Side-chain requirements of a nanobody against a bacterial bAvd-like domain

A surface rich in charged and polar side chains is already well served by water, and a binder must replace the interactions it displaces while covering the few nonpolar groups on offer. The site considered here, on a bacterial bAvd-like domain-containing protein, poses this problem. Its helices and loops present arginine, lysine, histidine and glutamine alongside a short hydrophobic stretch of two isoleucines and a proline. All structures and binding outcomes described here are predictions, with no experimental measurements behind them.

The target sequence is: MCAKVYPHQNFYAKSKQTAHDTPLFRATYKLYLAWYRHCQIIPKKDRFAIGQKTENLLLEIMTLVVAAYHTKDASRKREILFQINLKSESVKILFRLAKDVRAIEQQHYIDYESRLQEIGKMIGGWIRQTQSSSIG

The starting nanobody (VHH) is: EVQLVESGGGLVQPGRSLTLSCAASGFTFDIAPMGWYRQAPGKQRELVAAIVDSWDRYADSVKGRFTISRDNAKNSIYLQMNSLRPEDTALYYCARADPGSSIDVAGYWGQGTQVTVSS

Computed backbone of the complex, before any changes:
């Protein structure tokens, strides 16, 4: 990807921003790239199971972030955000499984969990914002 | 053409250390998954260690004793082998997979360097 990622942007930058400029999209994109590269050295049997499933979920999350960004109706946006949250929890399970079957090391798991905690905070903040904006 | 040249093997006593080196050429080095395999007499070749970017993986038999590393400026990977045991005696191969492929299906190999651990 040739375009530069801006290092410090708020969750909901206005005007001229795209979905991929949001902190949530950027965090998920970076996590996908890290996992994609890491999978090149995990055991083959785990790559075709845990590896592929995790990649697919992260792609689905990125697609849903774009959908949520372009959705004006607060109720429908929250429904999309709940789906993102559910898929993020599934990724947490898959990272734990990857550690438990020794496809990745403990330190790698700790790093991935830290990134998912940050992603979870962004999802929760966005959900709360959609609830506040429905007043009045 | 992809070329992988191993060096650093030899005869050492149990408990000692060796460092293997693999000089690579003929491909974009910094994105390729690479690793070390070994083959003992009468045994199948096995993955010892692998590296891609900053991530590494080790066979259970060498965890805590061996360390793989990579130097992109020198187009080289290394295997630091500490606390060597007679069971580590093998021909050690440098290997590479295509970018995006798993190291488990590496298609590029060096000639190997012999490591012998013996009293």
């Amino acid at each position: 990807m040739c375009a530069k990622v801006y290092p410090h942007q708020n969750f909901y930058a206005k005007s001229k921003q795209t979905a991929h400029d949001t902190p949530l999209f950027r965090a998920t994109y970076k996590l996908y790239l890290a996992w994609y590269r890491h999978c090149q050295i995990i055991p083959k049997k785990d790559r075709f199971a845990i590896g592929q499933k995790t990649e697919n979920l992260l792609l689905e999350i990125m697609t849903l972030v774009v959908a949520a960004y372009h959705t004006k109706d607060a109720s429908r946006k929250r429904e999309i955000l709940f789906q993102i949250n559910l898929k993020s929890e599934s990724v947490k399970i898959l990272f734990r499984l990857a550690k438990d079957v020794r496809a990745i090391e403990q330190q790698h798991y700790i790093d991935y969990e830290s990134r998912l905690q940050e992603i979870g905070k962004m999802i929760g903040g966005w959900i709360r914002q959609t609830q506040s904006s429905s007043i009045g | 053409e992809v070329q992988l040249v191993e060096s650093g093997g030899g005869l050492v006593q149990p408990g000692r250390s060796l460092t293997l080196s693999c000089a690579a050429s003929g491909f974009t080095f910094d994105i390729a998954p690479m690793g070390w395999y070994r083959q003992a007499p009468g045994k199948q070749r096995e993955l010892v260690a692998a590296i891609v970017d900053s991530w590494d993986r080790y066979a259970d038999s060498v965890k805590g004793r061996f360390t793989i590393s990579r130097d992109n400026a020198k187009n080289s990977i290394y295997l630091q082998m500490n606390s060597l045991r007679p069971e580590d005696t093998a021909l050690y191969y440098c290997a590479r997979a295509d970018p995006g492929s798993s190291i488990d299906v590496a298609g590029y190999w060096g000639q190997g360097t012999q490591v012998t651990v013996s009293s």

Residues are numbered sequentially along each chain, not by an antibody scheme. Each design is made from, and compared with, the best so far, called the incumbent.

The first design, P33Y in CDR1, greatly underperforms the starting nanobody in silico. The binder's Pro33 rests against the target's Gln40, whereas the tyrosine variant cannot be placed reliably on the target. A large aromatic ring may not fit where the compact proline sits, or the loop may need proline's rigidity. Pro33 is retained.

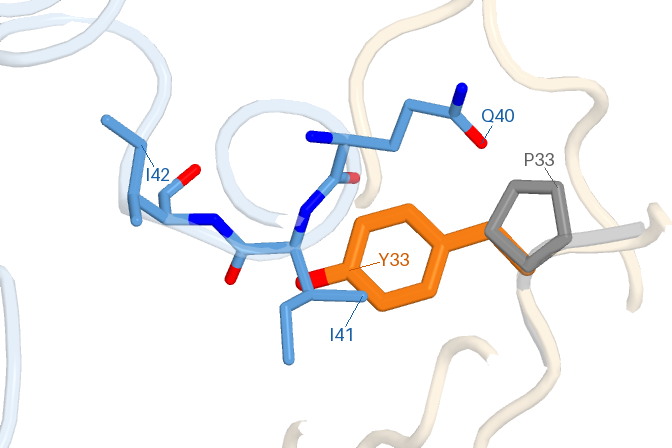
P33Y is overlaid on the incumbent's pose, with the old side chain in gray, the new one in orange and the target's Gln40, Ile41 and Ile42 in blue. In every panel, a dashed line is a polar contact in that particular model; a bond that most other predictions lack is treated as absent in the text.

R57F, in CDR2, is predicted to be strongly deleterious. The binder's Arg57 lies along the target's Ile41, Ile42 and Pro43 and hydrogen-bonds to the backbone of Ile41. Phenylalanine offers nonpolar surface but no side-chain hydrogen-bond donor, which may be why no convincing complex emerges.

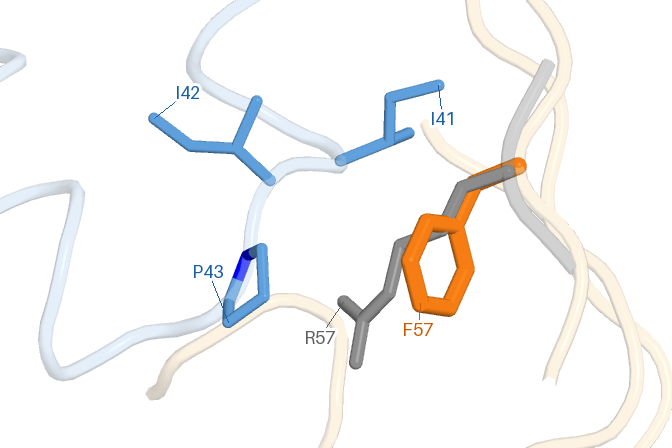
R57F is laid onto the incumbent's pose beside the target's Ile41, Ile42 and Pro43.

With V105D, in CDR3, predicted binding is greatly improved. Val105 has no consistent partner on the target, but the aspartate lies against the target's Lys44 and forms a salt bridge with it. Pairing with this positive charge appears to outweigh a contact lost between the binder's Ser102 and the target's Arg47. This design becomes the incumbent, and Asp105 is carried forward.

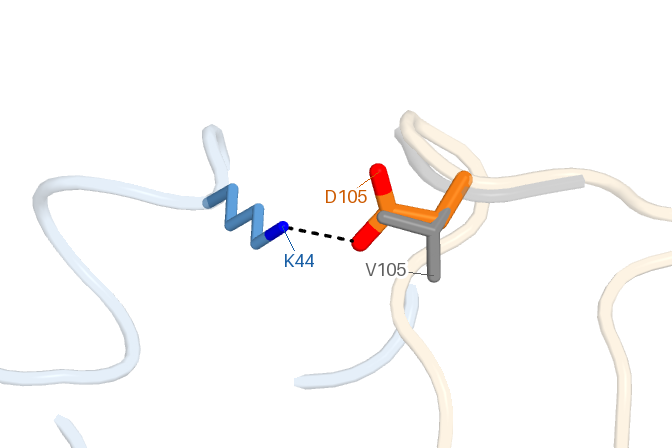
V105D is shown with the target's Lys44.

The A50L design, altered in CDR2, is expected to be a much weaker binder. The methyl group of the binder's Ala50 sits against the target's Ile41, and with leucine no dependable bound arrangement is found. The likely inference is that the space is already filled and a larger side chain crowds it.

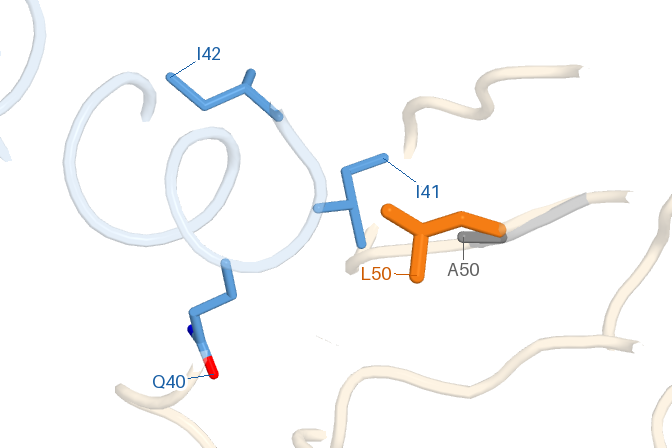
A50L is superimposed on the incumbent's pose near the target's Gln40, Ile41 and Ile42.

D53P, also in CDR2, sharply reduces predicted binding. The binder's Asp53 lies against the target's Arg37 and forms a salt bridge with it, while the proline variant has no well-defined binding mode. Proline both removes the charge and restricts the backbone, and this design cannot separate the two effects.

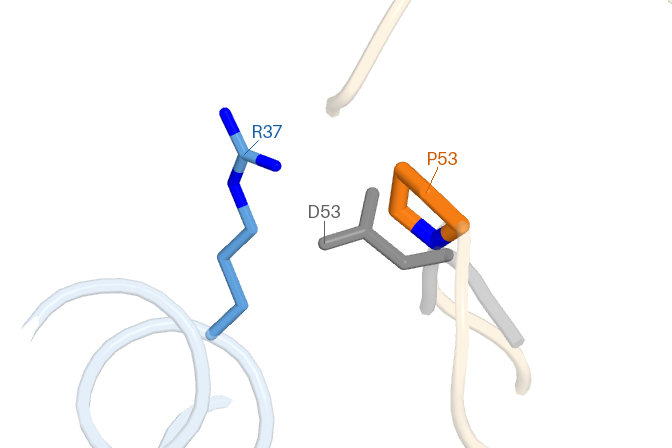
D53P is shown beside the target's Arg37.

In CDR3, G100N is predicted to be neutral. The backbone of Gly100 hydrogen-bonds to the target's Arg47, whereas asparagine only grazes the target's Tyr36 and Gln40. The binder's Pro99, Ser101 and Ser102 gain hydrogen bonds to that glutamine, and its Trp55 loses contact with the target's Ala34. These exchanges seem to balance, and the substitution is not kept.

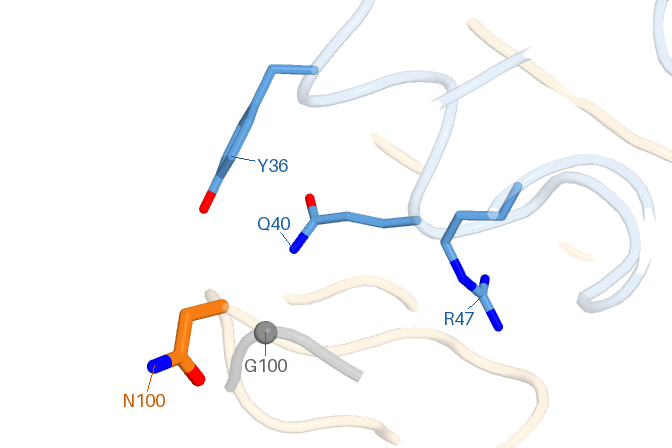
G100N appears with the target's Tyr36, Gln40 and Arg47.

Predicted binding is essentially unchanged by D104Q, further along CDR3. Aspartate and glutamine both contact the target's Lys44 and hydrogen-bond to its backbone, and glutamine also reaches the target's Pro43. This suggests that a negative charge is dispensable at binder position 104 when the hydrogen bond is preserved. The incumbent stands.

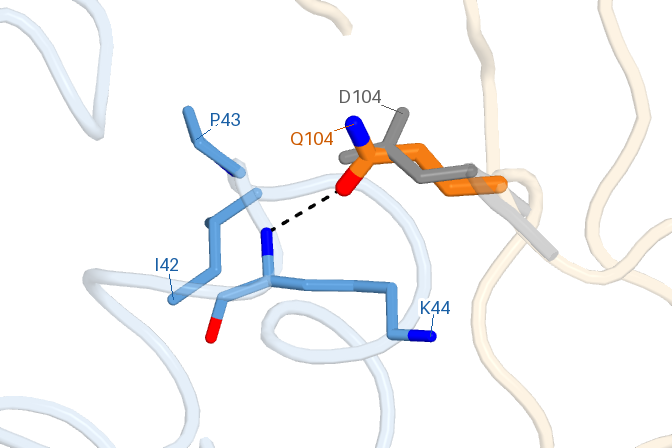
D104Q is drawn alongside the target's Ile42, Pro43 and Lys44.

The R57I design is predicted to bind far worse than the incumbent. Isoleucine might seem a natural partner for the target's Ile41 and Ile42, yet the variant finds no credible placement. Its short, branched side chain probably cannot follow arginine's path across these residues, and it cannot supply the hydrogen bond to the target's backbone.

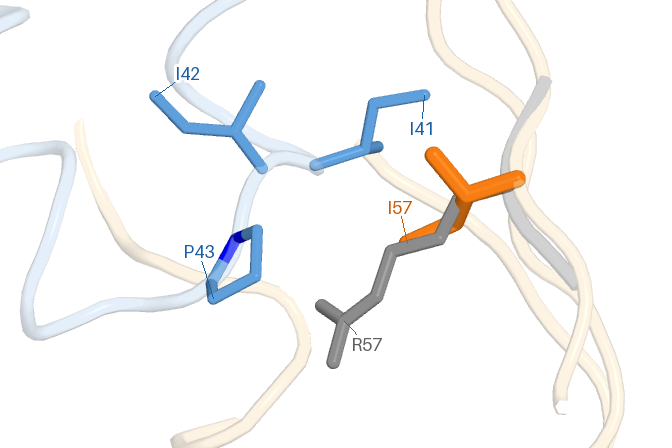
R57I is overlaid on the incumbent's pose next to the target's Ile41, Ile42 and Pro43.

The W55Y design, altered in CDR2, outperforms the incumbent in silico. Tryptophan contacts the target's Ala34, His38, His108 and Tyr112, while tyrosine keeps only the histidines. The binder's Gly100 also loses its hydrogen bond to the target's Arg47, and its Asp104 no longer packs against the target's Lys44. These losses do not explain the gain, although the smaller ring may sit more comfortably against the histidines. Tyr55 joins Asp105 in the new incumbent.

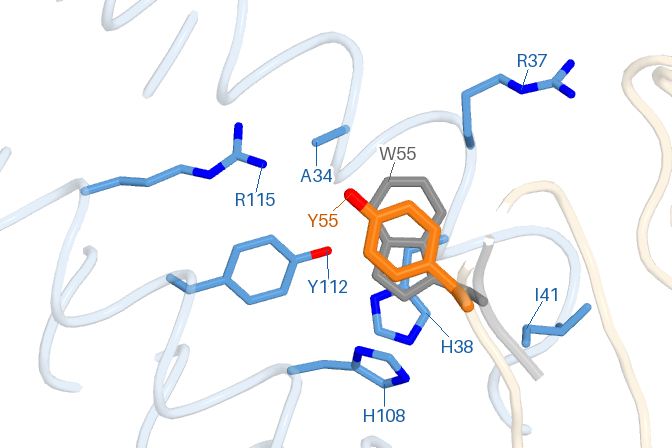
W55Y is shown among target residues including Ala34, His38, His108 and Tyr112.

R57L reduces predicted binding by a wide margin. The contacts that Arg57 makes from the target's Ile41 to Pro43 give way to an uncertain pose. Leucine branches further from the backbone than isoleucine does, so the branch position alone seems unlikely to be the difficulty. Both lack arginine's reach and polar tip.

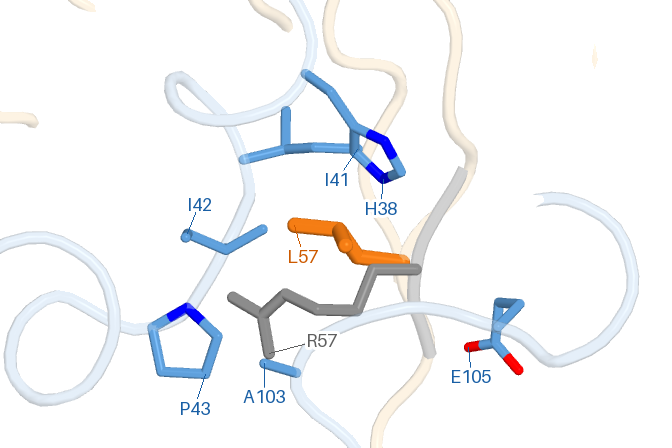
R57L is laid onto the incumbent's pose among target residues including Ile41, Ile42, Pro43 and Glu105.

V52G, in CDR2, is predicted to be highly deleterious. The binder's Val52 packs against the target's Arg37 and Ile41, and without its side chain no reliable complex is obtained. Glycine probably leaves a gap against these residues and may also loosen the loop. Valine stays.

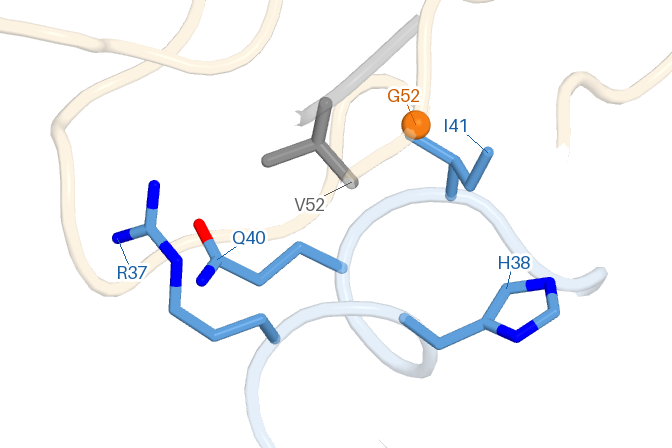
V52G is superimposed on the incumbent's pose with the target's Arg37, His38, Gln40 and Ile41.

The CDR3 substitution P99S leaves predicted binding about the same. Pro99 makes only glancing contact with the target's Gln40, whereas Ser99 hydrogen-bonds to it through the binder's backbone. The bond may simply replace one to water, or be offset by greater loop flexibility. The substitution is not adopted.

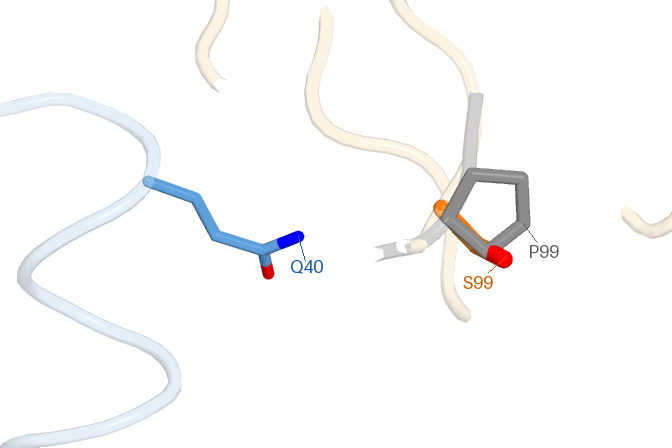
P99S is shown next to the target's Gln40.

At the neighbouring position, G100H is predicted to be neutral. In this incumbent Gly100 merely brushes the target's Gln40, and histidine adds only a marginal contact with the target's Tyr36. As with asparagine, the side chain appears to lie at the rim of the interface, with room to spare but little to engage. Glycine is retained.

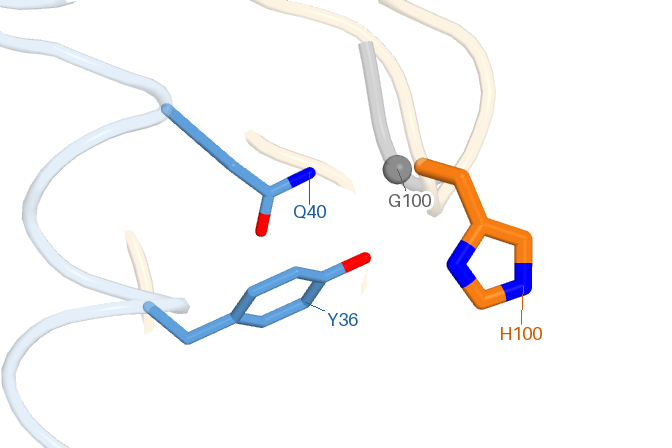
G100H appears beside the target's Tyr36 and Gln40.

The R57M design is expected to be a weaker binder than the incumbent. Methionine still lies against the target's Ile41 and Pro43, but loses the contact with Ile42 and the hydrogen bond to the target's backbone. The binder's Val52 also parts from the target's Arg37. The penalty is milder than with the other replacements, plausibly because a flexible, unbranched chain imitates arginine's stem, though not its tip.

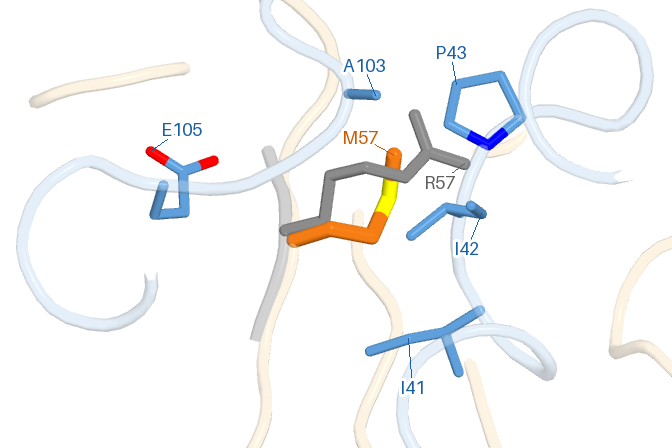
R57M is drawn with the target's Ile41, Ile42, Pro43, Ala103 and Glu105.

With S101H, in CDR3, predicted binding is effectively unchanged. Serine skims the target's Gln40, and histidine skims both that residue and the target's Arg47. The binder's Asp104 and Asp105 gain packing against the target's Lys44 without evident benefit. This position also seems peripheral, and the incumbent is kept.

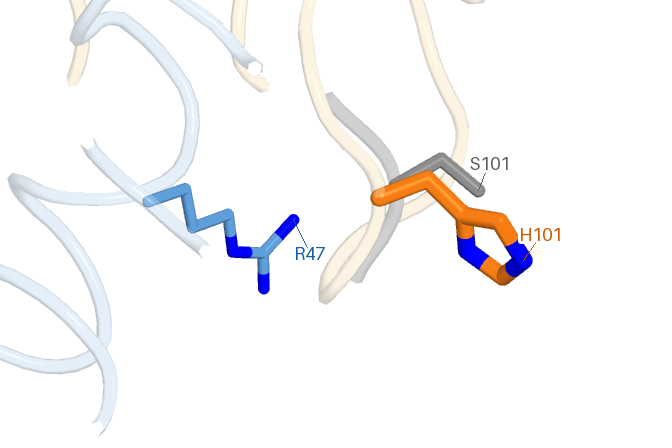
S101H is shown near the target's Arg47.

R57F, now made in the presence of Tyr55 and Asp105, again greatly underperforms in silico. Where arginine packs along the target's hydrophobic stretch and bonds to its backbone, the phenylalanine variant yields no trustworthy pose. The substitutions accepted elsewhere apparently do not relieve the dependence on Arg57.

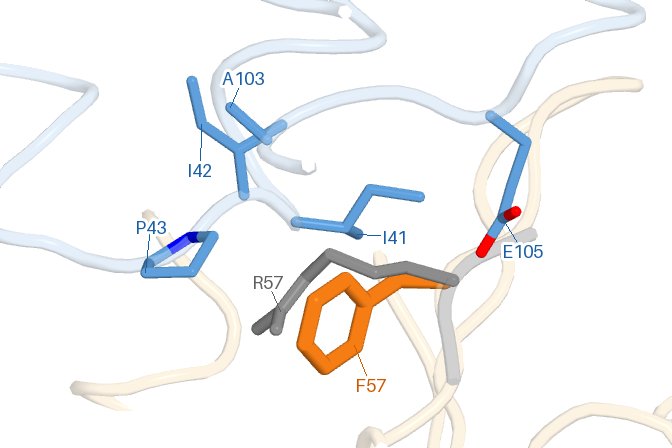
R57F appears with the target's Ile41, Ile42, Pro43, Ala103 and Glu105.

The best design overall carries W55Y and V105D. It is predicted to bind far better than the starting nanobody, and its interface is modelled with moderate confidence.

Its sequence is: EVQLVESGGGLVQPGRSLTLSCAASGFTFDIAPMGWYRQAPGKQRELVAAIVDSYDRYADSVKGRFTISRDNAKNSIYLQMNSLRPEDTALYYCARADPGSSIDDAGYWGQGTQVTVSS

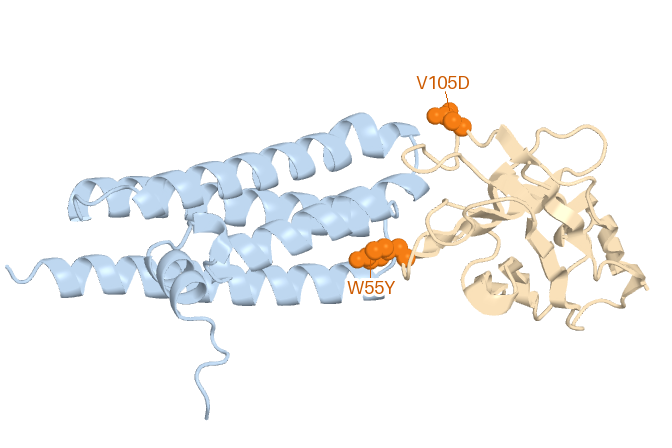
The whole final complex is shown with the target in pale blue, the binder in pale orange and the side chains introduced by W55Y and V105D as orange spheres.

The predictions favor a binder fitted closely around the target's segment from Arg37 to Lys44, with CDR2 carrying much of the interface. The preferred binder residues are a small Ala50 and a nonpolar Val52 against the target's Ile41, an acidic Asp53 opposite its Arg37, and a compact Pro33 beside its Gln40. Binder position 57 favors arginine, which combines a long packing surface with a hydrogen-bond donor, and position 55 favors tyrosine over tryptophan against the target's histidines. Aspartate is strongly preferred to valine at binder position 105, probably because it complements the target's Lys44, although that salt bridge is not a steady feature of the final model.

Other modelled contacts are untested by substitution. The binder's Ile31, Asp56, Tyr58 and Ile103 hydrogen-bond to the target's Arg37, His108, Glu105 and Gln40, respectively, and its framework residues Asp60 and Lys63 form salt bridges with the target's Arg102 and Glu105. Binder positions 99 to 101 and 104 tolerate the polar replacements tried, without predicted gain. The changes to avoid in the binder, on these predictions, are added bulk at 33 or 50, loss of the side chain at 52, proline in place of the acid at 53, and a purely hydrophobic substitute for Arg57.